Student: The target is the archaeal CRISPR-associated endoribonuclease Cas2. Its site is a stretch of beta strands with neighboring loops, and the binder is a helical minibinder of 90 residues.

Target sequence: GSHMYVIVVYDVNVERVNRVHKLLKTYLFWRQNSVFEGELSKAQLYELEMRLKRIVKEDDSVLIYIFPGKNFDLHVVGRDKSPVEMII

Starting binder: MKDPPEEYLRFRDRLFEAGNKYGNMRIRGAGVIFRRLISLGDEVTPEEMYEYMLNFRRVIEAHMRDKPEYEELMELNRMVLERVRRKMAQ

The predicted pose of the binder on its target:
Amino acid sequence: GSHMYVIVVYDVNVERVNRVHKLLKTYLFWRQNSVFEGELSKAQLYELEMRLKRIVKEDDSVLIYIFPGKNFDLHVVGRDKSPVEMII
Amino acid sequence: MKDPPEEYLRFRDRLFEAGNKYGNMRIRGAGVIFRRLISLGDEVTPEEMYEYMLNFRRVIEAHMRDKPEYEELMELNRMVLERVRRKMAQ
Repeated sequence: GSHMYVIVVYDVNVERVNRVHKLLKTYLFWRQNSVFEGELSKAQLYELEMRLKRIVKEDDSVLIYIFPGKNFDLHVVGRDKSPVEMII
Repeated sequence: MKDPPEEYLRFRDRLFEAGNKYGNMRIRGAGVIFRRLISLGDEVTPEEMYEYMLNFRRVIEAHMRDKPEYEELMELNRMVLERVRRKMAQ
């Protein structure tokens, strides 16, 4: 459909983690510690990424896996601890 | 996927276990992605699964090479790849 399936995995400083958690709850479903997922429109994903960027700092890491159908893409907010760009 | 092969479930679980043990976001991500692939079942073609498994192998090589879990994760990845290759040959 017009939506994509999005999985967010994050490792965020304790000072900001509650803010990230509360933000993600407005868009996605909590699956386990530091993992949220669900369906988002393109507009919702854009809005979520922009709001995450306002919270996240250089010591934080947020990985956003985007599944348009059976393939996925990866967006990173904050630090990417490894330049492993092979998960697509 | 109904009744996933044992090596799929073990690979999923060992990815999560390793990712959690070392606080490694990419290994945890691989586990989450593989869990999703299992749930999608036949909606994922063998060719697509093959490409995912190659990517998981590269993630393991990049982040787990110096860890005691490396050999097991690589072997589980290989076992899944072999099953996928058999499906591609059909």

How are the mutants judged?

Tutor: Structures and outcomes alike come from computer predictions, with nothing measured in a lab. Each mutation is made in the baseline, the best binder so far, and compared against it.

Student: Take M25I, in helix 2. The methionine lies against target V9, Y10, D11, S61 and L63. Which binds more tightly, mutant or baseline?

Tutor: The mutant is predicted to, so it becomes the baseline. Isoleucine keeps those contacts except D11, while binder I33 loses target F72. A shorter, stiffer side chain may fit these strands with less loss of freedom.

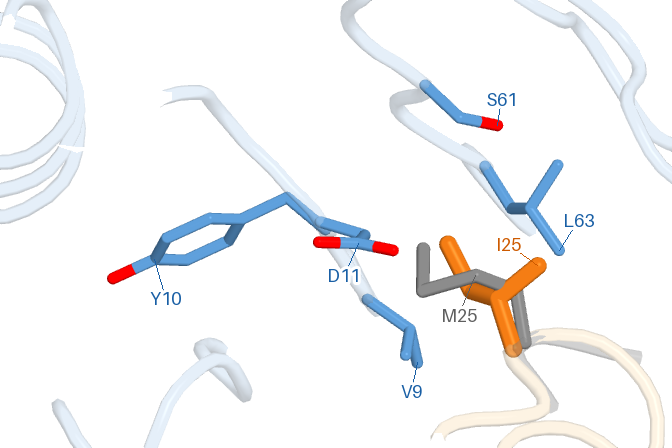
M25I, with the old side chain gray, the new one orange, and target V9, Y10, D11, S61 and L63 blue. Here and below, any dashes link polar atoms that lie close in one sampled model; the text goes by what most predictions agree on, which may be fewer bonds.

Student: Binder Y52, in helix 3, rests on target F72. What does Y52W do to affinity?

Tutor: Predicted affinity decreases, so tyrosine stays. Tryptophan touches target F72 and I88, and binder R26 and A62 pick up target L63 and V84, respectively. These added contacts don't explain the decline.

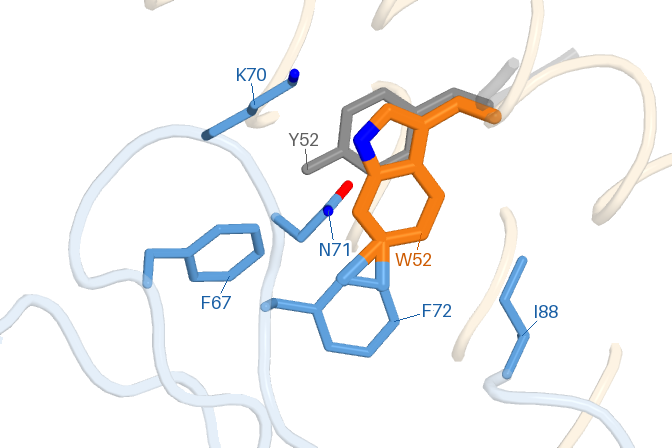
Y52W beside target K70, F72 and I88.

Student: Binder R26, in helix 2, forms a salt bridge with target D80, leans on S82 and hydrogen-bonds to its backbone. True or false: R26I binds about as well as the baseline?

Tutor: False; it is predicted to bind far worse. No reliable placement on the target emerges. Isoleucine has neither the charge nor the side-chain donors for those polar links, which probably accounts for the loss.

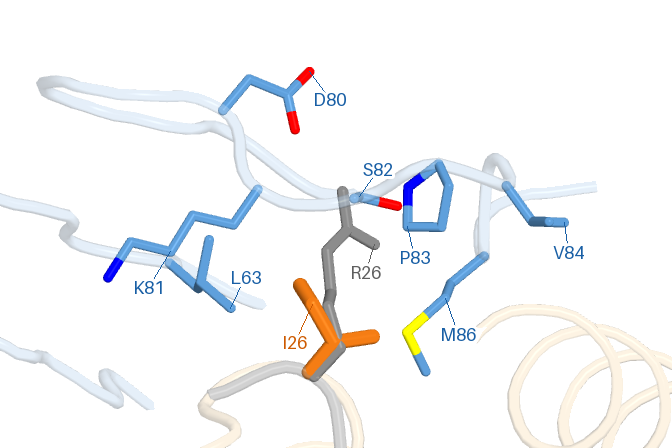
R26I near target L63, D80 and S82.

Student: Binder R58, in helix 3, has no consistent contact with the target. Does R58K improve recognition?

Tutor: No, predicted recognition is essentially unaffected, and arginine stays. Lysine only grazes target M86, consistent with a peripheral position where either positive residue serves.

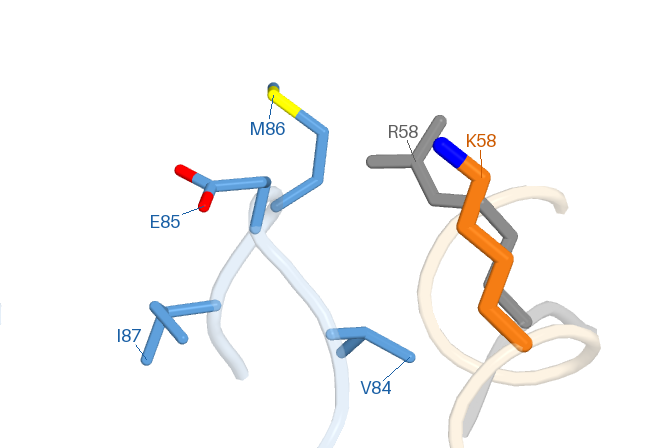
R58K alongside target V84, E85, M86 and I87.

Student: Binder V32, in helix 2, sits against target I7, V9 and V35. Is V32A harmful or helpful?

Tutor: Helpful in the model, and it is carried forward. Alanine just brushes target I7 and V35. Meanwhile binder R26 gains target L63, binder I33 regains target F72, and binder R36 loses target F67. Less bulk may let the helix settle better on the sheet.

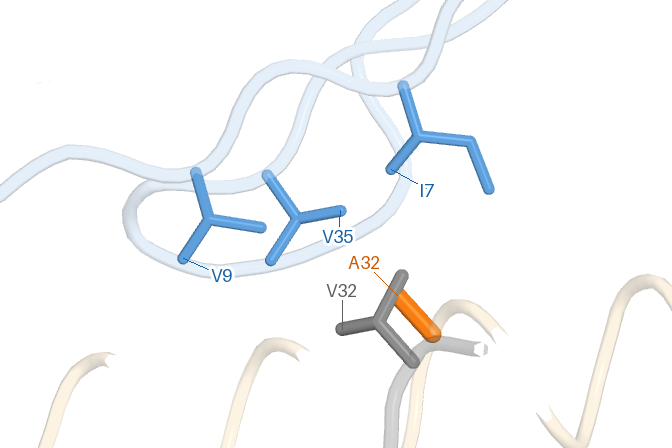
V32A facing target I7, V9 and V35.

Student: Back to binder Y52, on target F72. Is binding lost with Y52R?

Tutor: Yes, predicted binding declines, so the baseline stands. Arginine keeps the F72 contact and hydrogen-bonds to the backbone of target K70. That bond may not make up for losing an aromatic ring beside the phenylalanine.

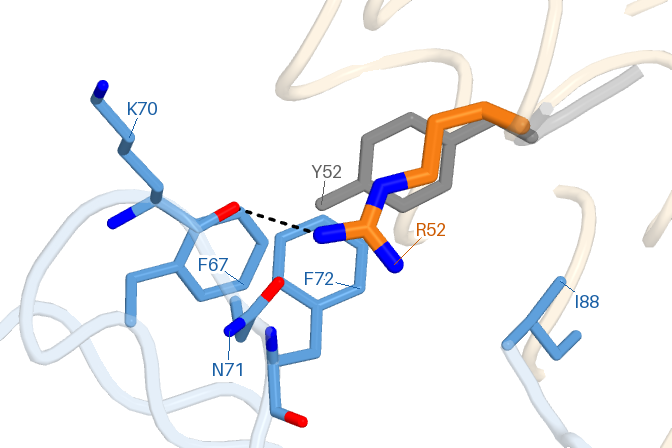
Y52R with target F67, K70 and F72.

Student: Binder R28, in helix 2, lies across target V9 and V35. Which binds more tightly, R28E or the baseline?

Tutor: The baseline, by a wide predicted margin. The mutant has no dependable bound arrangement to inspect. Glutamate shortens the side chain covering those valines and reverses its charge, and either could matter.

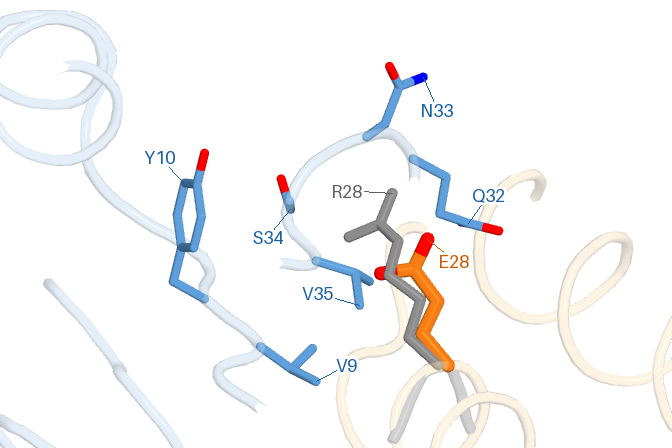
R28E laid onto the baseline pose, near target V9, N33 and V35.

Student: Binder I25 touches target V9, Y10, S61 and L63. How does I25R affect affinity?

Tutor: Expected affinity falls sharply, and the model cannot place the binder with confidence. A long, charged side chain is probably hard to bury in a spot that accepts nonpolar methionine and isoleucine. I25 stays.

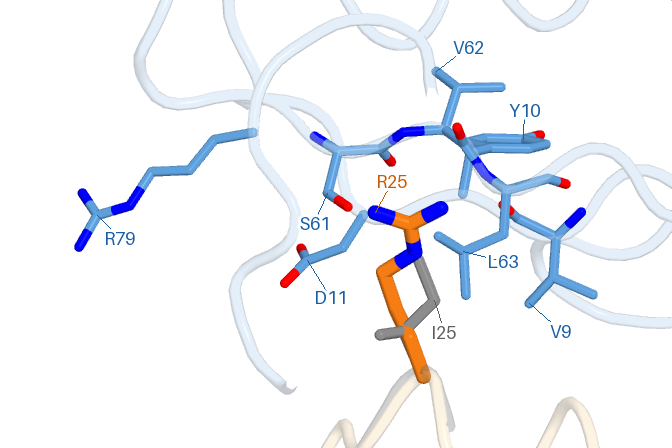
I25R superimposed on the baseline pose, among target V9, Y10, S61 and L63.

Student: Binder H63, in helix 3, contacts target S82 and V84. Suppose I claim that H63N and the baseline bind about equally.

Tutor: False; the mutant is predicted to bind better and becomes the baseline. Asparagine hydrogen-bonds to target S82. Binder R26 gains target P83 and binder N55 bonds to the backbone of target I87, though binder R36 loses target I7. The small amide may suit this loop better than a ring.

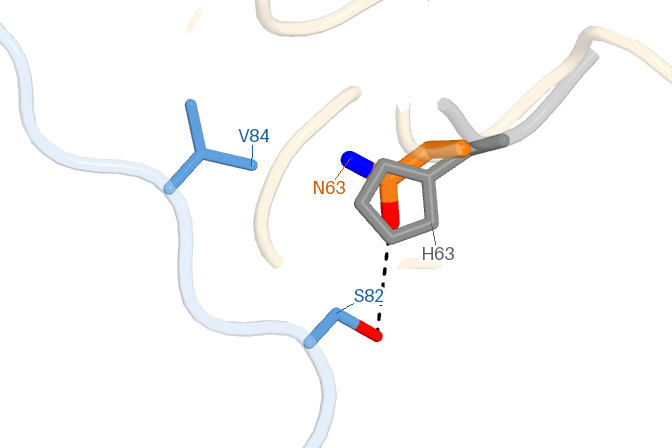
H63N next to target S82 and V84.

Student: Binder R26 now touches target L63, S82, P83 and V84, pairs with D80, and hydrogen-bonds to the backbones of S82 and V84. Does R26N give better recognition?

Tutor: No, modelled recognition is far worse, with no trustworthy pose, so arginine stays. Asparagine can form hydrogen bonds, but it is neutral and presumably too short to span that network.

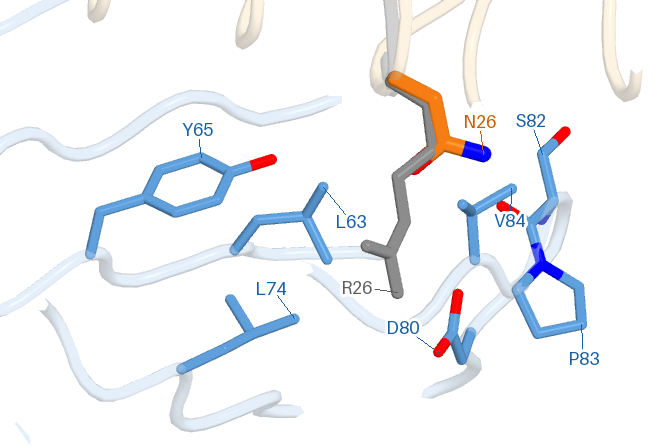
R26N overlaid on the baseline pose, with target D80, S82, P83 and V84.

Student: Binder I33, in helix 2, meets the target's aromatic Y65, F67 and F72. Does I33V help or harm the complex?

Tutor: Neither; it is computed to be roughly neutral, and isoleucine stays. Valine keeps target Y65 and F67 but loses F72. Binder R36 regains target I7, while binder R26 and N55 shed some contacts. The patch seems to tolerate a slightly smaller branched side chain.

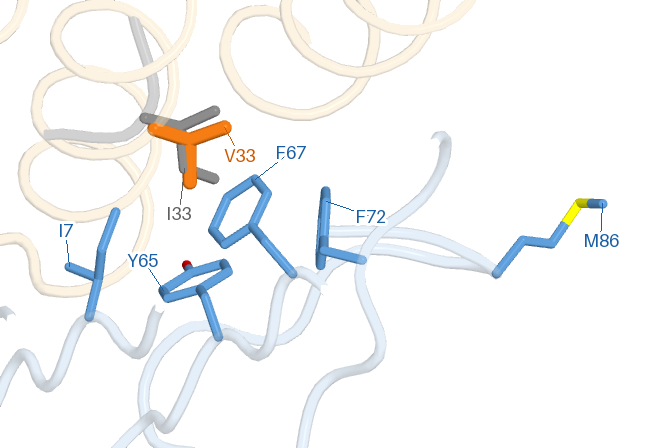
I33V against target Y65, F67 and F72.

Student: Binder R28 currently rests on target V9. Does R28H cost any binding?

Tutor: Yes, predicted binding drops steeply, and no convincing pose remains. With both histidine and glutamate faring badly, the position likely needs arginine's reach, its positive charge, or both. R28 stays.

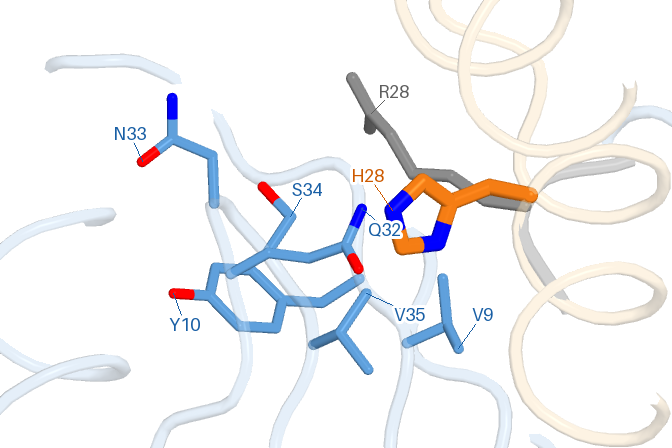
R28H placed on the baseline pose, beside target V9, N33 and V35.

Student: R26M replaces the arginine that touches target L63 and grips the loop from D80 to V84. Which binds more tightly, this mutant or the baseline?

Tutor: The baseline is predicted to, by far. Methionine touches only target S82, and the binder shifts, with its R28 leaving target V9 and its N55 leaving target I87. Length without a charged, hydrogen-bonding tip appears insufficient.

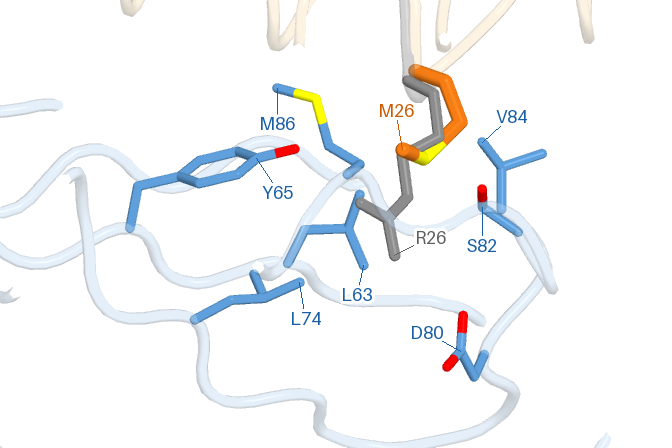
R26M near target L63, D80, S82 and V84.

Student: Binder N55, in helix 3, touches target M86 and I87 and hydrogen-bonds to the I87 backbone. What is the effect of N55Y on affinity?

Tutor: Computed affinity increases, making this the baseline. Tyrosine lies against target F72 instead. Binder I25 regains target D11, binder F56 loses target M86, and binder R26 loses its bond to the target V84 backbone. Aromatic packing may outweigh what is given up.

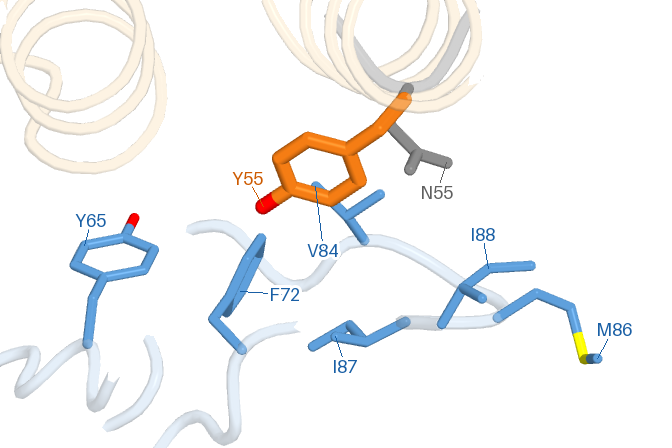
N55Y among target F72, M86 and I87.

Student: In this baseline, binder R26 still touches target L63, S82 and P83, with the D80 salt bridge and the S82 backbone bond. True or false: R26N makes little difference here?

Tutor: False; predicted binding is again far worse, and the pose is uncertain. The tyrosine at binder position 55 apparently cannot compensate for the arginine's hold on the loop.

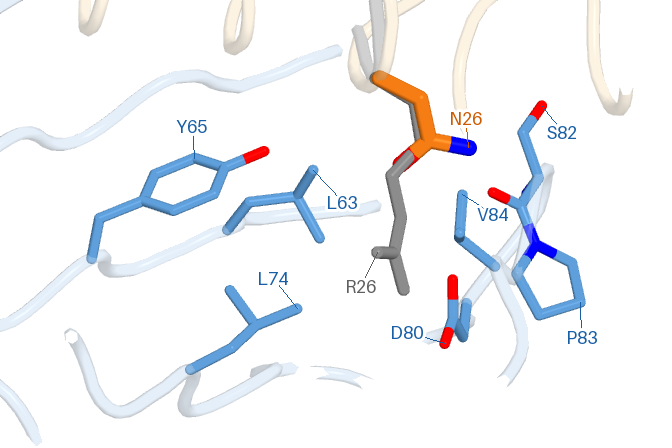
R26N laid onto the updated baseline pose, near target L63, D80, S82 and P83.

Student: Binder R36, in helix 2, leans on target Y5. Is recognition improved by R36T?

Tutor: No, it worsens greatly in the prediction, so arginine stays. Threonine still touches target Y5 and adds a hydrogen bond to E37, while binder I25 loses target D11. The contacts hardly explain so large a drop, though removing positive charge near target E37 may contribute.

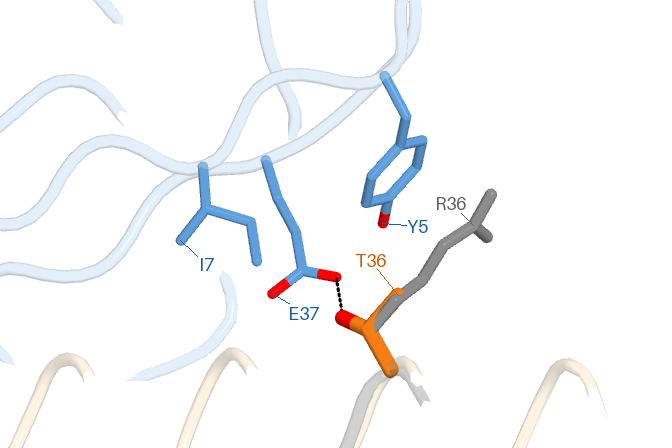
R36T facing target Y5, I7 and E37.

Student: Binder Y52 now hydrogen-bonds to the target K70 backbone as well as touching F72. Is Y52L helpful or harmful?

Tutor: Harmful, as modelled, and it is set aside. Leucine keeps target F72 but loses the bond. Since tryptophan and arginine also fall short, tyrosine's combination of ring size and polar tip seems to fit best.

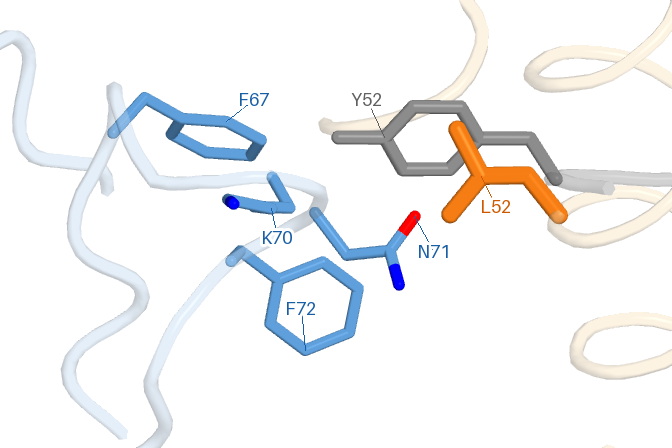
Y52L beside target K70, N71 and F72.

Student: Binder Y55 sits on target F72. Is binding lost with Y55F?

Tutor: Yes, expected binding declines, although phenylalanine keeps target F72 and adds M86. The mutation removes only the hydroxyl, so that group appears useful, but the contacts don't reveal why.

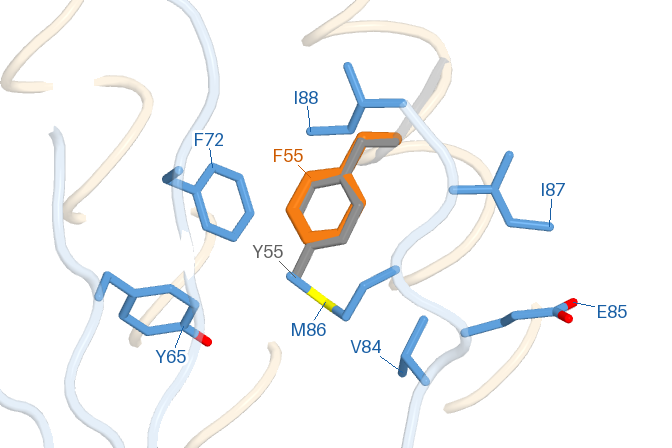
Y55F with target Y65, F72 and M86.

Student: Which design comes out best overall?

Tutor: The one carrying M25I+V32A+N55Y+H63N. It is predicted to bind far better than the start, with a confidently modelled interface.

Its sequence: MKDPPEEYLRFRDRLFEAGNKYGNIRIRGAGAIFRRLISLGDEVTPEEMYEYMLYFRRVIEANMRDKPEYEELMELNRMVLERVRRKMAQ

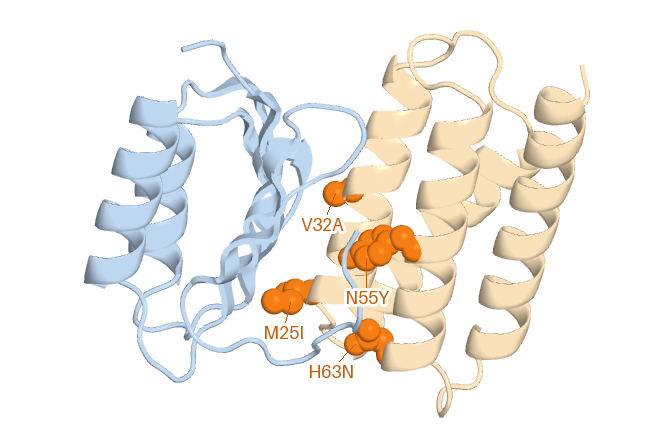
The whole final complex, with the target pale blue, the binder pale orange, and side chains that differ from the start as orange spheres.

Student: So what does this target want from a binder?

Tutor: The predictions favor a helix laid across the strands, with arginines at binder positions 26, 28 and 36. The first ties down target D80 and the S82 backbone, the second covers target V9 and V35, and the third rests on target Y5. Among them, nonpolar side chains do well: isoleucine at binder position 25, a small alanine at 32, and isoleucine or valine at 33.

On helix 3, they favor tyrosines at 52 and 55, both against target F72, and asparagine at 63 to hydrogen-bond with target S82. Binder position 58 accepts arginine or lysine.

They argue against replacing the three key arginines, putting arginine at binder position 25, or trading away either tyrosine, even for another aromatic residue that touches more of the target.